Biochemist: Which surface of the target does this binder cover?

Structural biologist: The target is the KH domain of the *Caenorhabditis briggsae* protein CBG24701, which contains ankyrin repeats and a KH domain. The binder, a nanobody, sits over a mostly nonpolar patch. Target helices supply Val16, Ala26, Val27, Ala30, Met61 and Ile65, with Leu32 in a loop beside them. Polar or charged residues, among them Arg15, Asn23, Glu29 and Asp57, are interspersed. Structures and outcomes here are all computed, none measured: each effect is called from how a structure prediction model scores the interface.

Biochemist: Here are the two chains, each numbered sequentially from its first residue.

Target: VKAYEFTVPGKIVSRVIGKSGSNINAVREATLAQIEIDKLCGSKEDDRHITVRGSADVVSMAVNII

Starting nanobody: EVQLVESGGGLVQAGGSLRLSCAASGSTSSTLLMGWYRQAPGKQRVVVASIDTGGLSVYSNSVKGRFTISRDNAKNTVYLQMNSLKPEDTAVYYCWLLIRGFNFYWGQGTQVTVSS

Folding the sequences together gives this model.
């Protein structure tokens, strides 16, 4: 099991999540990846941390989509 | 827009094999991922397998070692080779495709029935 953590700009995070989580949930389903987005602090427009967990192939596939 | 045409489903005895195909047409130049989901009656849909443009593939644990996903980039077609089929593999199998920008497309589904 691998974990990959990276940051994205806050303005991009809403697109990654999608309406009611539609986009991020679709990615989780399609790749089997465990994906978490940092809700810590609720930073305004600051970068958000995304963690993707799974096998190396799962992680690679999910990260490429994001 | 993108259109998905599925084929290859049917009735097969346990231990048998089937090969599903899904041809994508339309605005497919930014395709990131293609794959298959299945949904058995009364159950939530679940992923079966996914493949990216470079051929990297992932499989659910329930099908690893039995199913193989592949794609033909020139034809924009994804295949699912299903071997050693079990009755629990009975479901409607849906082809799906992801275009960059979180644009997901779904086929109409093809029935696979595995009898013992």
């Amino acid at each position: 099991v691998k974990a990959y953590e990276f940051t994205v700009p806050g303005k991009i995070v809403s697109r990654v999540i999608g309406k009611s989580g539609s986009n991020i949930n679709a990615v989780r389903e399609a790749t089997l990846a465990q994906i978490e987005i940092d809700k810590l602090c609720g930073s305004k427009e600051d970068d958000r941390h995304i963690t993707v967990r799974g096998s190396a192939d799962v992680v690679s596939m999910a990260v490429n989509i994001i | 827009e993108v259109q998905l045409v599925e084929s290859g489903g049917g009735l097969v005895q346990a231990g048998g094999s089937l090969r599903l195909s899904c041809a994508a047409s339309g605005s497919t130049s930014s395709t990131l991922l293609m794959g298959w989901y299945r949904q058995a009656p009364g159950k939530q849909r679940v992923v079966v397998a996914s493949i990216d443009t470079g051929g990297l593939s992932v499989y659910s644990n329930s099908v690893k070692g039995r199913f193989t996903i592949s794609r033909d980039n020139a034809k924009n077609t994804v295949y699912l080779q299903m071997n050693s089929l079990k009755p629990e593999d009975t479901a409607v199998y849906y082809c799906w495709l992801l275009i960059r920008g979180f644009n997901f497309y779904w086929g109409q589904g093809t029935q696979v029935t595995v009898s013992s």

Biochemist: The first trial is serine 50 to valine, in CDR2. Does that variant outperform the starting design at binding?

Structural biologist: No, it is predicted to underperform, so the starting design stays the running best. Binder Ser50 hydrogen-bonds through its side chain to the backbone of target Ala30 and also touches Met61. With valine, the model settles on no reliable pose. Valine has no hydroxyl, so the loss of that hydrogen bond is a likely reason.

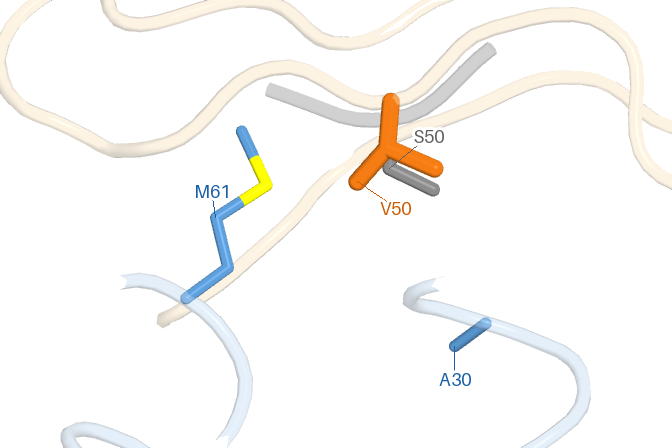
Serine 50 to valine, with the old side chain in gray, the new one in orange, and target residues Ala30 and Met61 in blue. The close-ups each come from a single predicted structure, whose polar contacts are dashed; the description keeps to bonds found in a majority of the models.

Biochemist: Next, serine 50 to glycine. I need a binder at least as good as the running best. Does this one clear that bar?

Structural biologist: No, the prediction has it falling short, and serine stays. Again the pose is unreliable, so there are no new contacts to read. Glycine has no side chain to reach Ala30's backbone or cover Met61, which probably accounts for the drop.

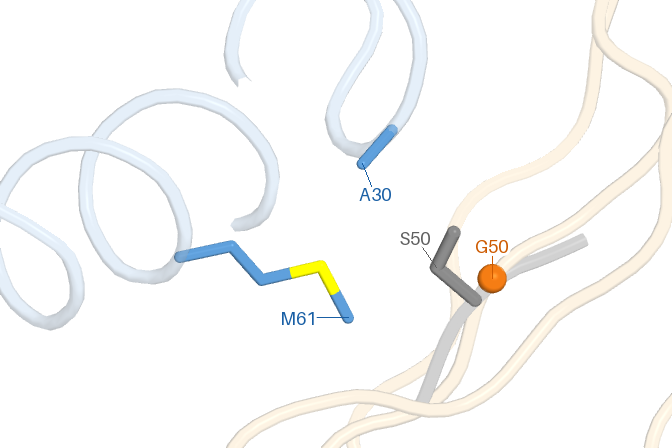
Serine 50 to glycine, beside target residues Ala30 and Met61.

Biochemist: Now phenylalanine 104 to glutamate, in CDR3. Would you expect it to help this binder engage the target?

Structural biologist: Yes, it is predicted to help, and Glu104 is carried forward. Both side chains rest on target Ala26. Around them, binder Leu33 gains Ile65 and Val47 gains Ala30, while Arg45 loses its salt bridge with Glu29, Leu98 its contact with Ile65, and Phe102 its contact with Arg15. Ala26 is small, so giving up a large aromatic there may cost little, but the contacts don't really explain the gain.

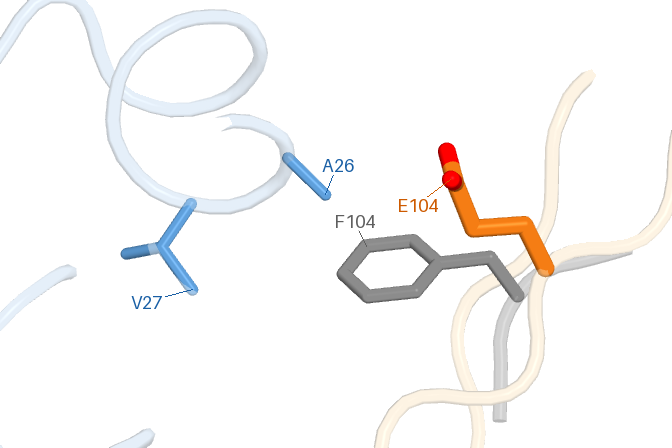
Phenylalanine 104 to glutamate, beside target residues Ala26 and Val27.

Biochemist: Serine 57 to alanine, in CDR2. Is it harmful or helpful to the complex?

Structural biologist: Neither; the prediction is roughly neutral, and Ser57 is kept. Serine only grazes target Asp57 and Met61, and alanine does the same. The hydroxyl probably contributes little here.

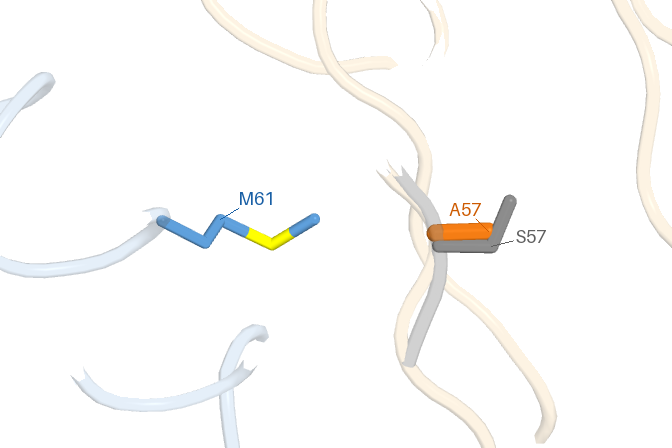
Serine 57 to alanine, beside target residue Met61.

Biochemist: Back to position 50, this time serine to threonine. Does the variant outperform the running best?

Structural biologist: Yes, it is predicted to outperform it, and Thr50 is carried forward. Threonine keeps the side-chain hydrogen bond to Ala30's backbone and the contact with Met61, and adds packing on Ala30 itself. Elsewhere, Phe102 gains Ile65 and binder Val58 loses Thr31. The likely advantage is that threonine keeps serine's hydroxyl and adds a methyl group.

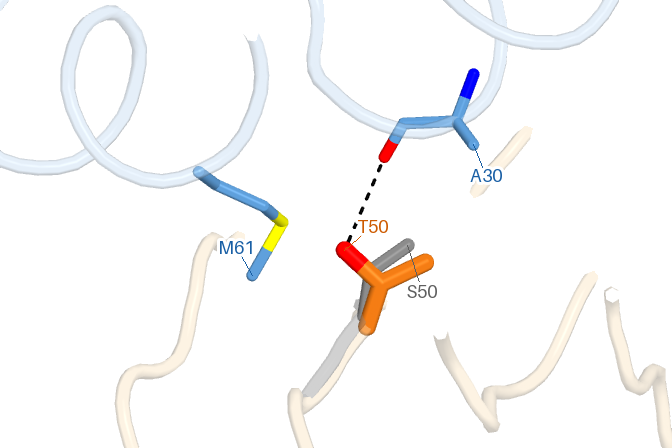
Serine 50 to threonine, beside target residues Ala30 and Met61.

Biochemist: Serine 57 to alanine comes up again, now alongside Thr50 and Glu104. Does it clear the bar of matching the running best?

Structural biologist: Yes, it is predicted to match it, without surpassing it, so Ser57 remains. As before, either side chain makes only marginal contact with Asp57 and Met61. The new background doesn't appear to make this position matter more.

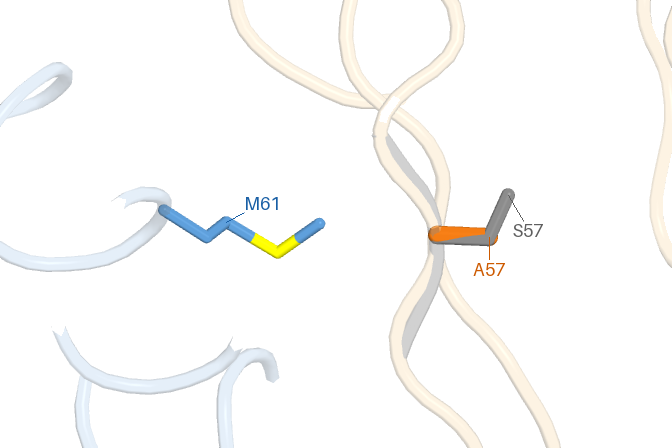
Serine 57 to alanine in the updated design, beside target residue Met61.

Biochemist: Leucine 56 to tyrosine, also in CDR2. Should that help the binder engage the target?

Structural biologist: No, it is expected to hinder engagement, and Leu56 stays. Leucine packs on target Asp57, Ser60 and Met61; tyrosine keeps the first two but loses Met61. Nearby, binder Val58 trades Asp57 for Thr31. A larger, more polar side chain probably suits Met61 less well than leucine does.

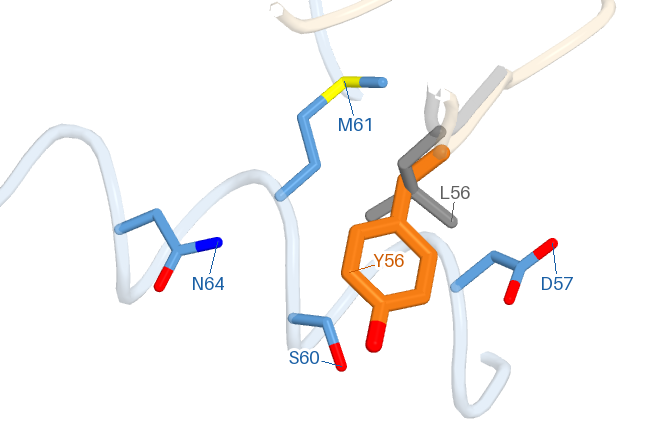
Leucine 56 to tyrosine, beside target residues Asp57, Ser60, Met61 and Asn64.

Biochemist: Phenylalanine 102 to threonine, in CDR3. Harmful or helpful?

Structural biologist: Harmful, and by a wide margin in the prediction, so Phe102 stays. Phenylalanine covers target Val16, Asn23, Val27 and Ile65. Threonine keeps only Asn23. It is probably too small to fill the space the ring occupies among those nonpolar residues.

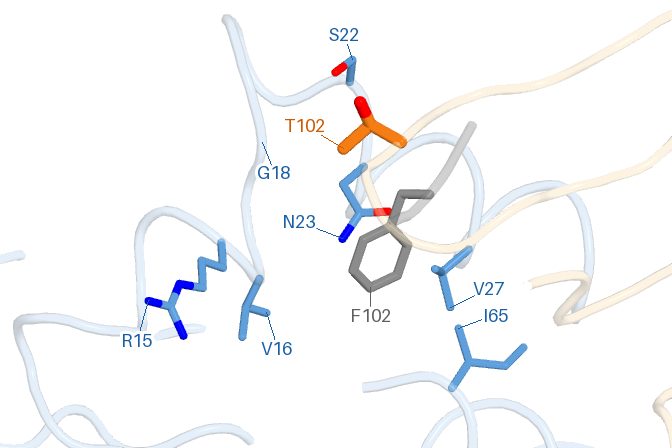
Phenylalanine 102 to threonine, beside target residues Arg15, Val16, Gly18, Ser22, Asn23, Val27 and Ile65.

Biochemist: Same position, phenylalanine 102 to aspartate. Does it outperform the running best?

Structural biologist: No, it is predicted to underperform badly, and Phe102 is kept again. Once more only Asn23 remains in contact, and binder Val58 also loses target Asp57. A small, charged side chain is likely a poor replacement for an aromatic ring against Val16, Val27 and Ile65.

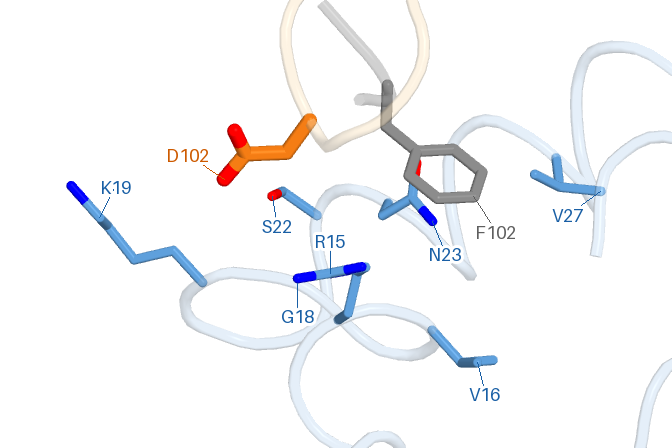
Phenylalanine 102 to aspartate, beside target residues Arg15, Val16, Gly18, Lys19, Ser22, Asn23 and Val27.

Biochemist: Valine 58 to leucine, in CDR2. Is that variant at least as good as the running best?

Structural biologist: No, it is predicted to fall short, and Val58 stays. Valine touches target Leu32, Asp57, Val58 and Met61. Leucine keeps the last three but swaps Leu32 for Thr31, and Phe102 loses Ile65. Both side chains are nonpolar, so leucine's extra size is the likelier problem.

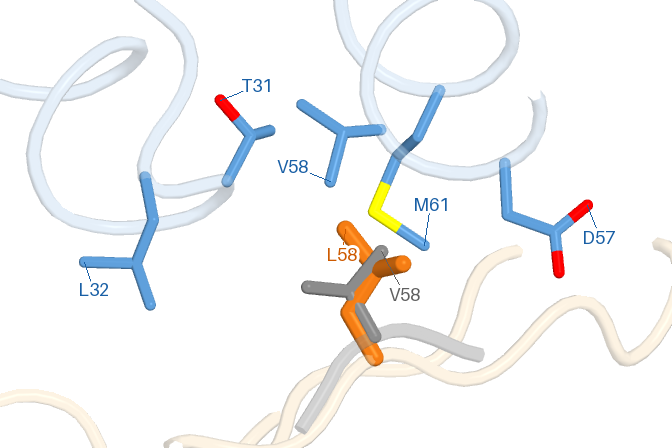
Valine 58 to leucine, beside target residues Thr31, Leu32, Asp57, Val58 and Met61.

Biochemist: Phenylalanine 102 to tyrosine. Would you expect it to help?

Structural biologist: Yes, the prediction says it should, and Tyr102 is carried forward. The ring still packs on Val16, Asn23 and Val27, and the side chain now hydrogen-bonds to the backbone of target Ile65. Binder Leu32 also gains contact with Ile65. Tyrosine probably benefits from keeping the aromatic ring while adding a hydroxyl.

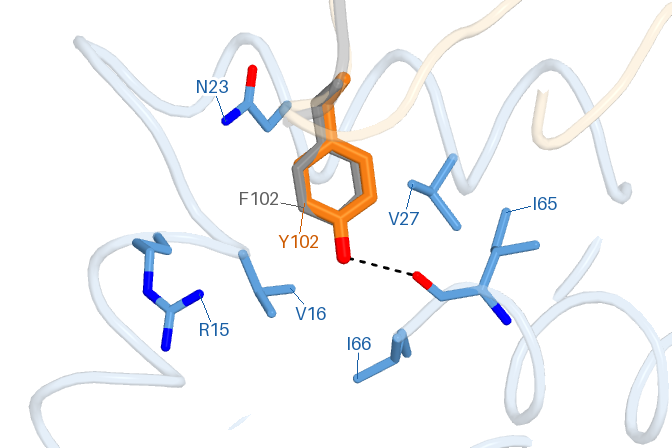
Phenylalanine 102 to tyrosine, beside target residues Arg15, Val16, Asn23, Val27, Ile65 and Ile66.

Biochemist: Glutamate 104 to glycine. Is it harmful or helpful to the complex?

Structural biologist: Harmful, with a large predicted loss, so Glu104 stays. Glutamate rests on Ala26; glycine has no lasting contact with the target. Tyr102 picks up packing on Ile65, but binder Leu32 loses it. Removing the whole side chain is the probable cause.

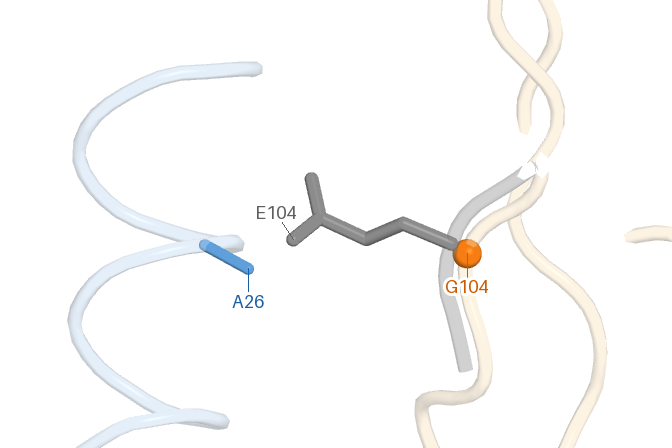
Glutamate 104 to glycine, beside target residue Ala26.

Biochemist: Valine 58 to tyrosine. Does this one outperform the running best?

Structural biologist: No, it is predicted to do far worse, and Val58 is kept. The model finds no dependable pose, so the contacts can't say what goes wrong. Since leucine also does worse here, a plausible reading is that there is little room for anything larger than valine.

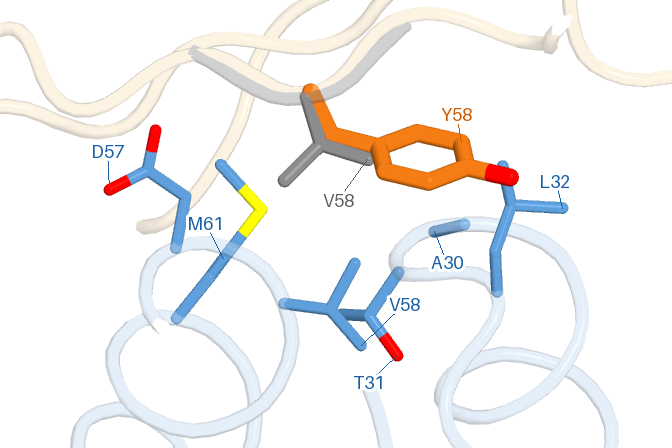
Valine 58 to tyrosine, laid onto the earlier design's pose, beside target residues Ala30, Thr31, Leu32, Asp57, Val58 and Met61.

Biochemist: Tryptophan 96 to aspartate, in CDR3. Does it clear the bar?

Structural biologist: No, it falls well short in the prediction, and Trp96 stays. Tryptophan packs on target Ala30; aspartate holds no stable contact. The effects spread: binder Leu32 loses Ile65, Val47 loses Glu29 and Glu104 loses Ala26, while Tyr37 gains Glu29. Swapping a large aromatic for a small charge probably leaves a nonpolar spot uncovered.

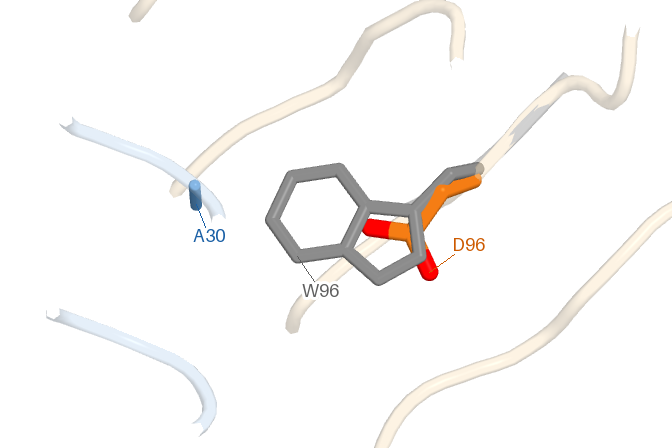
Tryptophan 96 to aspartate, beside target residue Ala30.

Biochemist: Leucine 98 to glutamate, also in CDR3. Should it help engagement?

Structural biologist: No, it is expected to hinder it strongly, and Leu98 stays. Leucine makes only light contact with Ile65 in the running best, and the glutamate variant yields no trustworthy pose. A charge near nonpolar Ile65 may be unfavorable, though so light a contact hardly explains so large a loss.

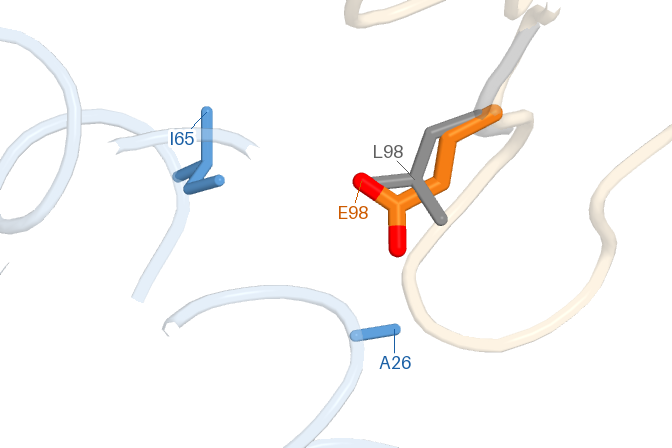
Leucine 98 to glutamate, laid onto the earlier design's pose, beside target residues Ala26 and Ile65.

Biochemist: Leucine 56 to tryptophan. Harmful or helpful?

Structural biologist: Harmful, and severely so in the prediction; Leu56 remains. Leucine covers Asp57, Ser60 and Met61, whereas the tryptophan variant has no well-defined pose. Tyrosine is also predicted to be worse here, so bulky aromatics seem a poor fit.

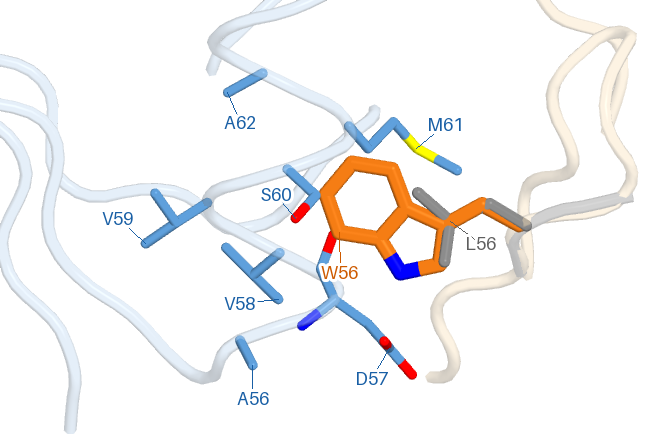
Leucine 56 to tryptophan, laid onto the earlier design's pose, beside target residues Ala56, Asp57, Val58, Val59, Ser60, Met61 and Ala62.

Biochemist: Leucine 32 to glycine, in the binder's CDR1. Does it outperform the running best?

Structural biologist: No, it is predicted to underperform by a wide margin, and Leu32 stays. Leucine packs on target Ile65; with glycine, the pose can't be trusted. The likely cost is the loss of a nonpolar side chain facing a nonpolar residue.

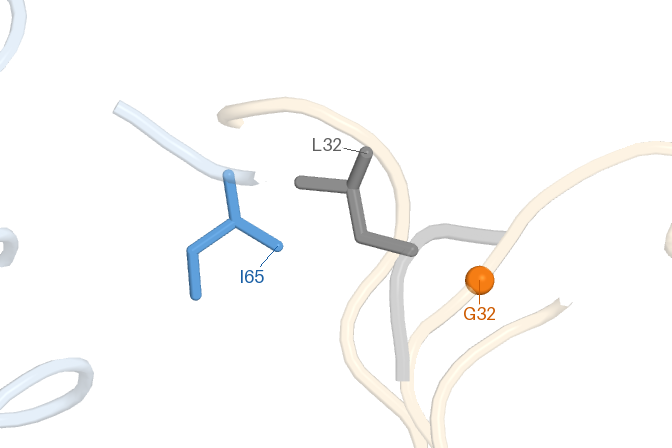
Binder leucine 32 to glycine, laid onto the earlier design's pose, beside target residue Ile65.

Biochemist: Leucine 33 to isoleucine, next door in CDR1. Is it at least as good as the running best?

Structural biologist: No, the prediction puts it below, and Leu33 is kept. Isoleucine holds the same partners, Met61 and Ile65, but neighboring Leu32 loses Ile65. The two side chains match in size and polarity, so the difference may lie in their shape; the contacts alone don't settle it.

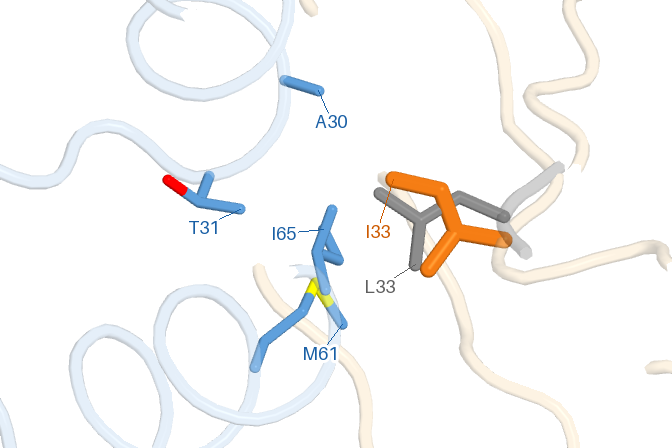
Leucine 33 to isoleucine, beside target residues Ala30, Thr31, Met61 and Ile65.

Biochemist: That was the last trial. Which design is best overall?

Structural biologist: The one carrying Thr50, Tyr102 and Glu104. It is predicted to be far better than the starting design, with moderate confidence in the modelled interface.

Final nanobody: EVQLVESGGGLVQAGGSLRLSCAASGSTSSTLLMGWYRQAPGKQRVVVATIDTGGLSVYSNSVKGRFTISRDNAKNTVYLQMNSLKPEDTAVYYCWLLIRGYNEYWGQGTQVTVSS

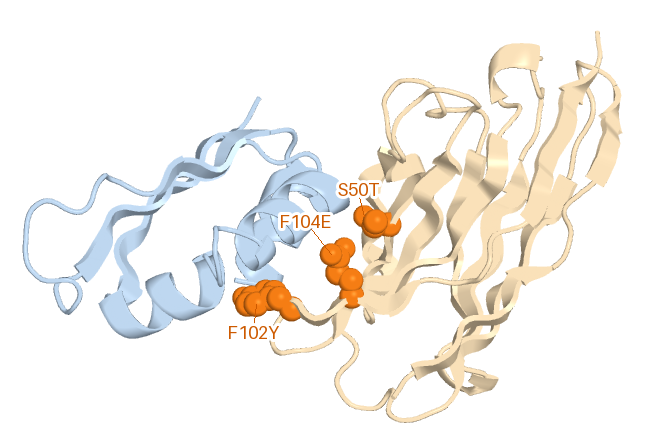
The whole final complex, with the target in pale blue, the binder in pale orange, and the side chains that differ from the start as orange spheres.

Biochemist: So what does this target want from a binder?

Structural biologist: The predictions favor these choices:

At position 102, use an aromatic ring to cover Val16, Asn23 and Val27, preferably tyrosine, which also reaches Ile65's backbone. Avoid small or charged replacements such as threonine and aspartate.

At position 50, use a small side chain with a hydroxyl for Ala30's backbone. Threonine is favored over serine, and valine and glycine are both disfavored.

Along CDR2, keep leucine at 56 and valine at 58, against Met61 and its neighbors. Every larger side chain tried at either position is predicted to be worse. Position 57 tolerates serine or alanine equally.

In CDR1, keep leucines at 32 and 33, facing Ile65 and Met61. In CDR3, keep tryptophan at 96 over Ala30 and leucine at 98; an acidic residue at either is strongly disfavored.

Position 104 is the exception: beside Ala26, glutamate is favored over both phenylalanine and glycine, for reasons the contacts leave unclear. An acidic side chain is therefore not ruled out everywhere, but it looks costly at 96, 98 and 102. Whether any of these designs really binds remains unknown.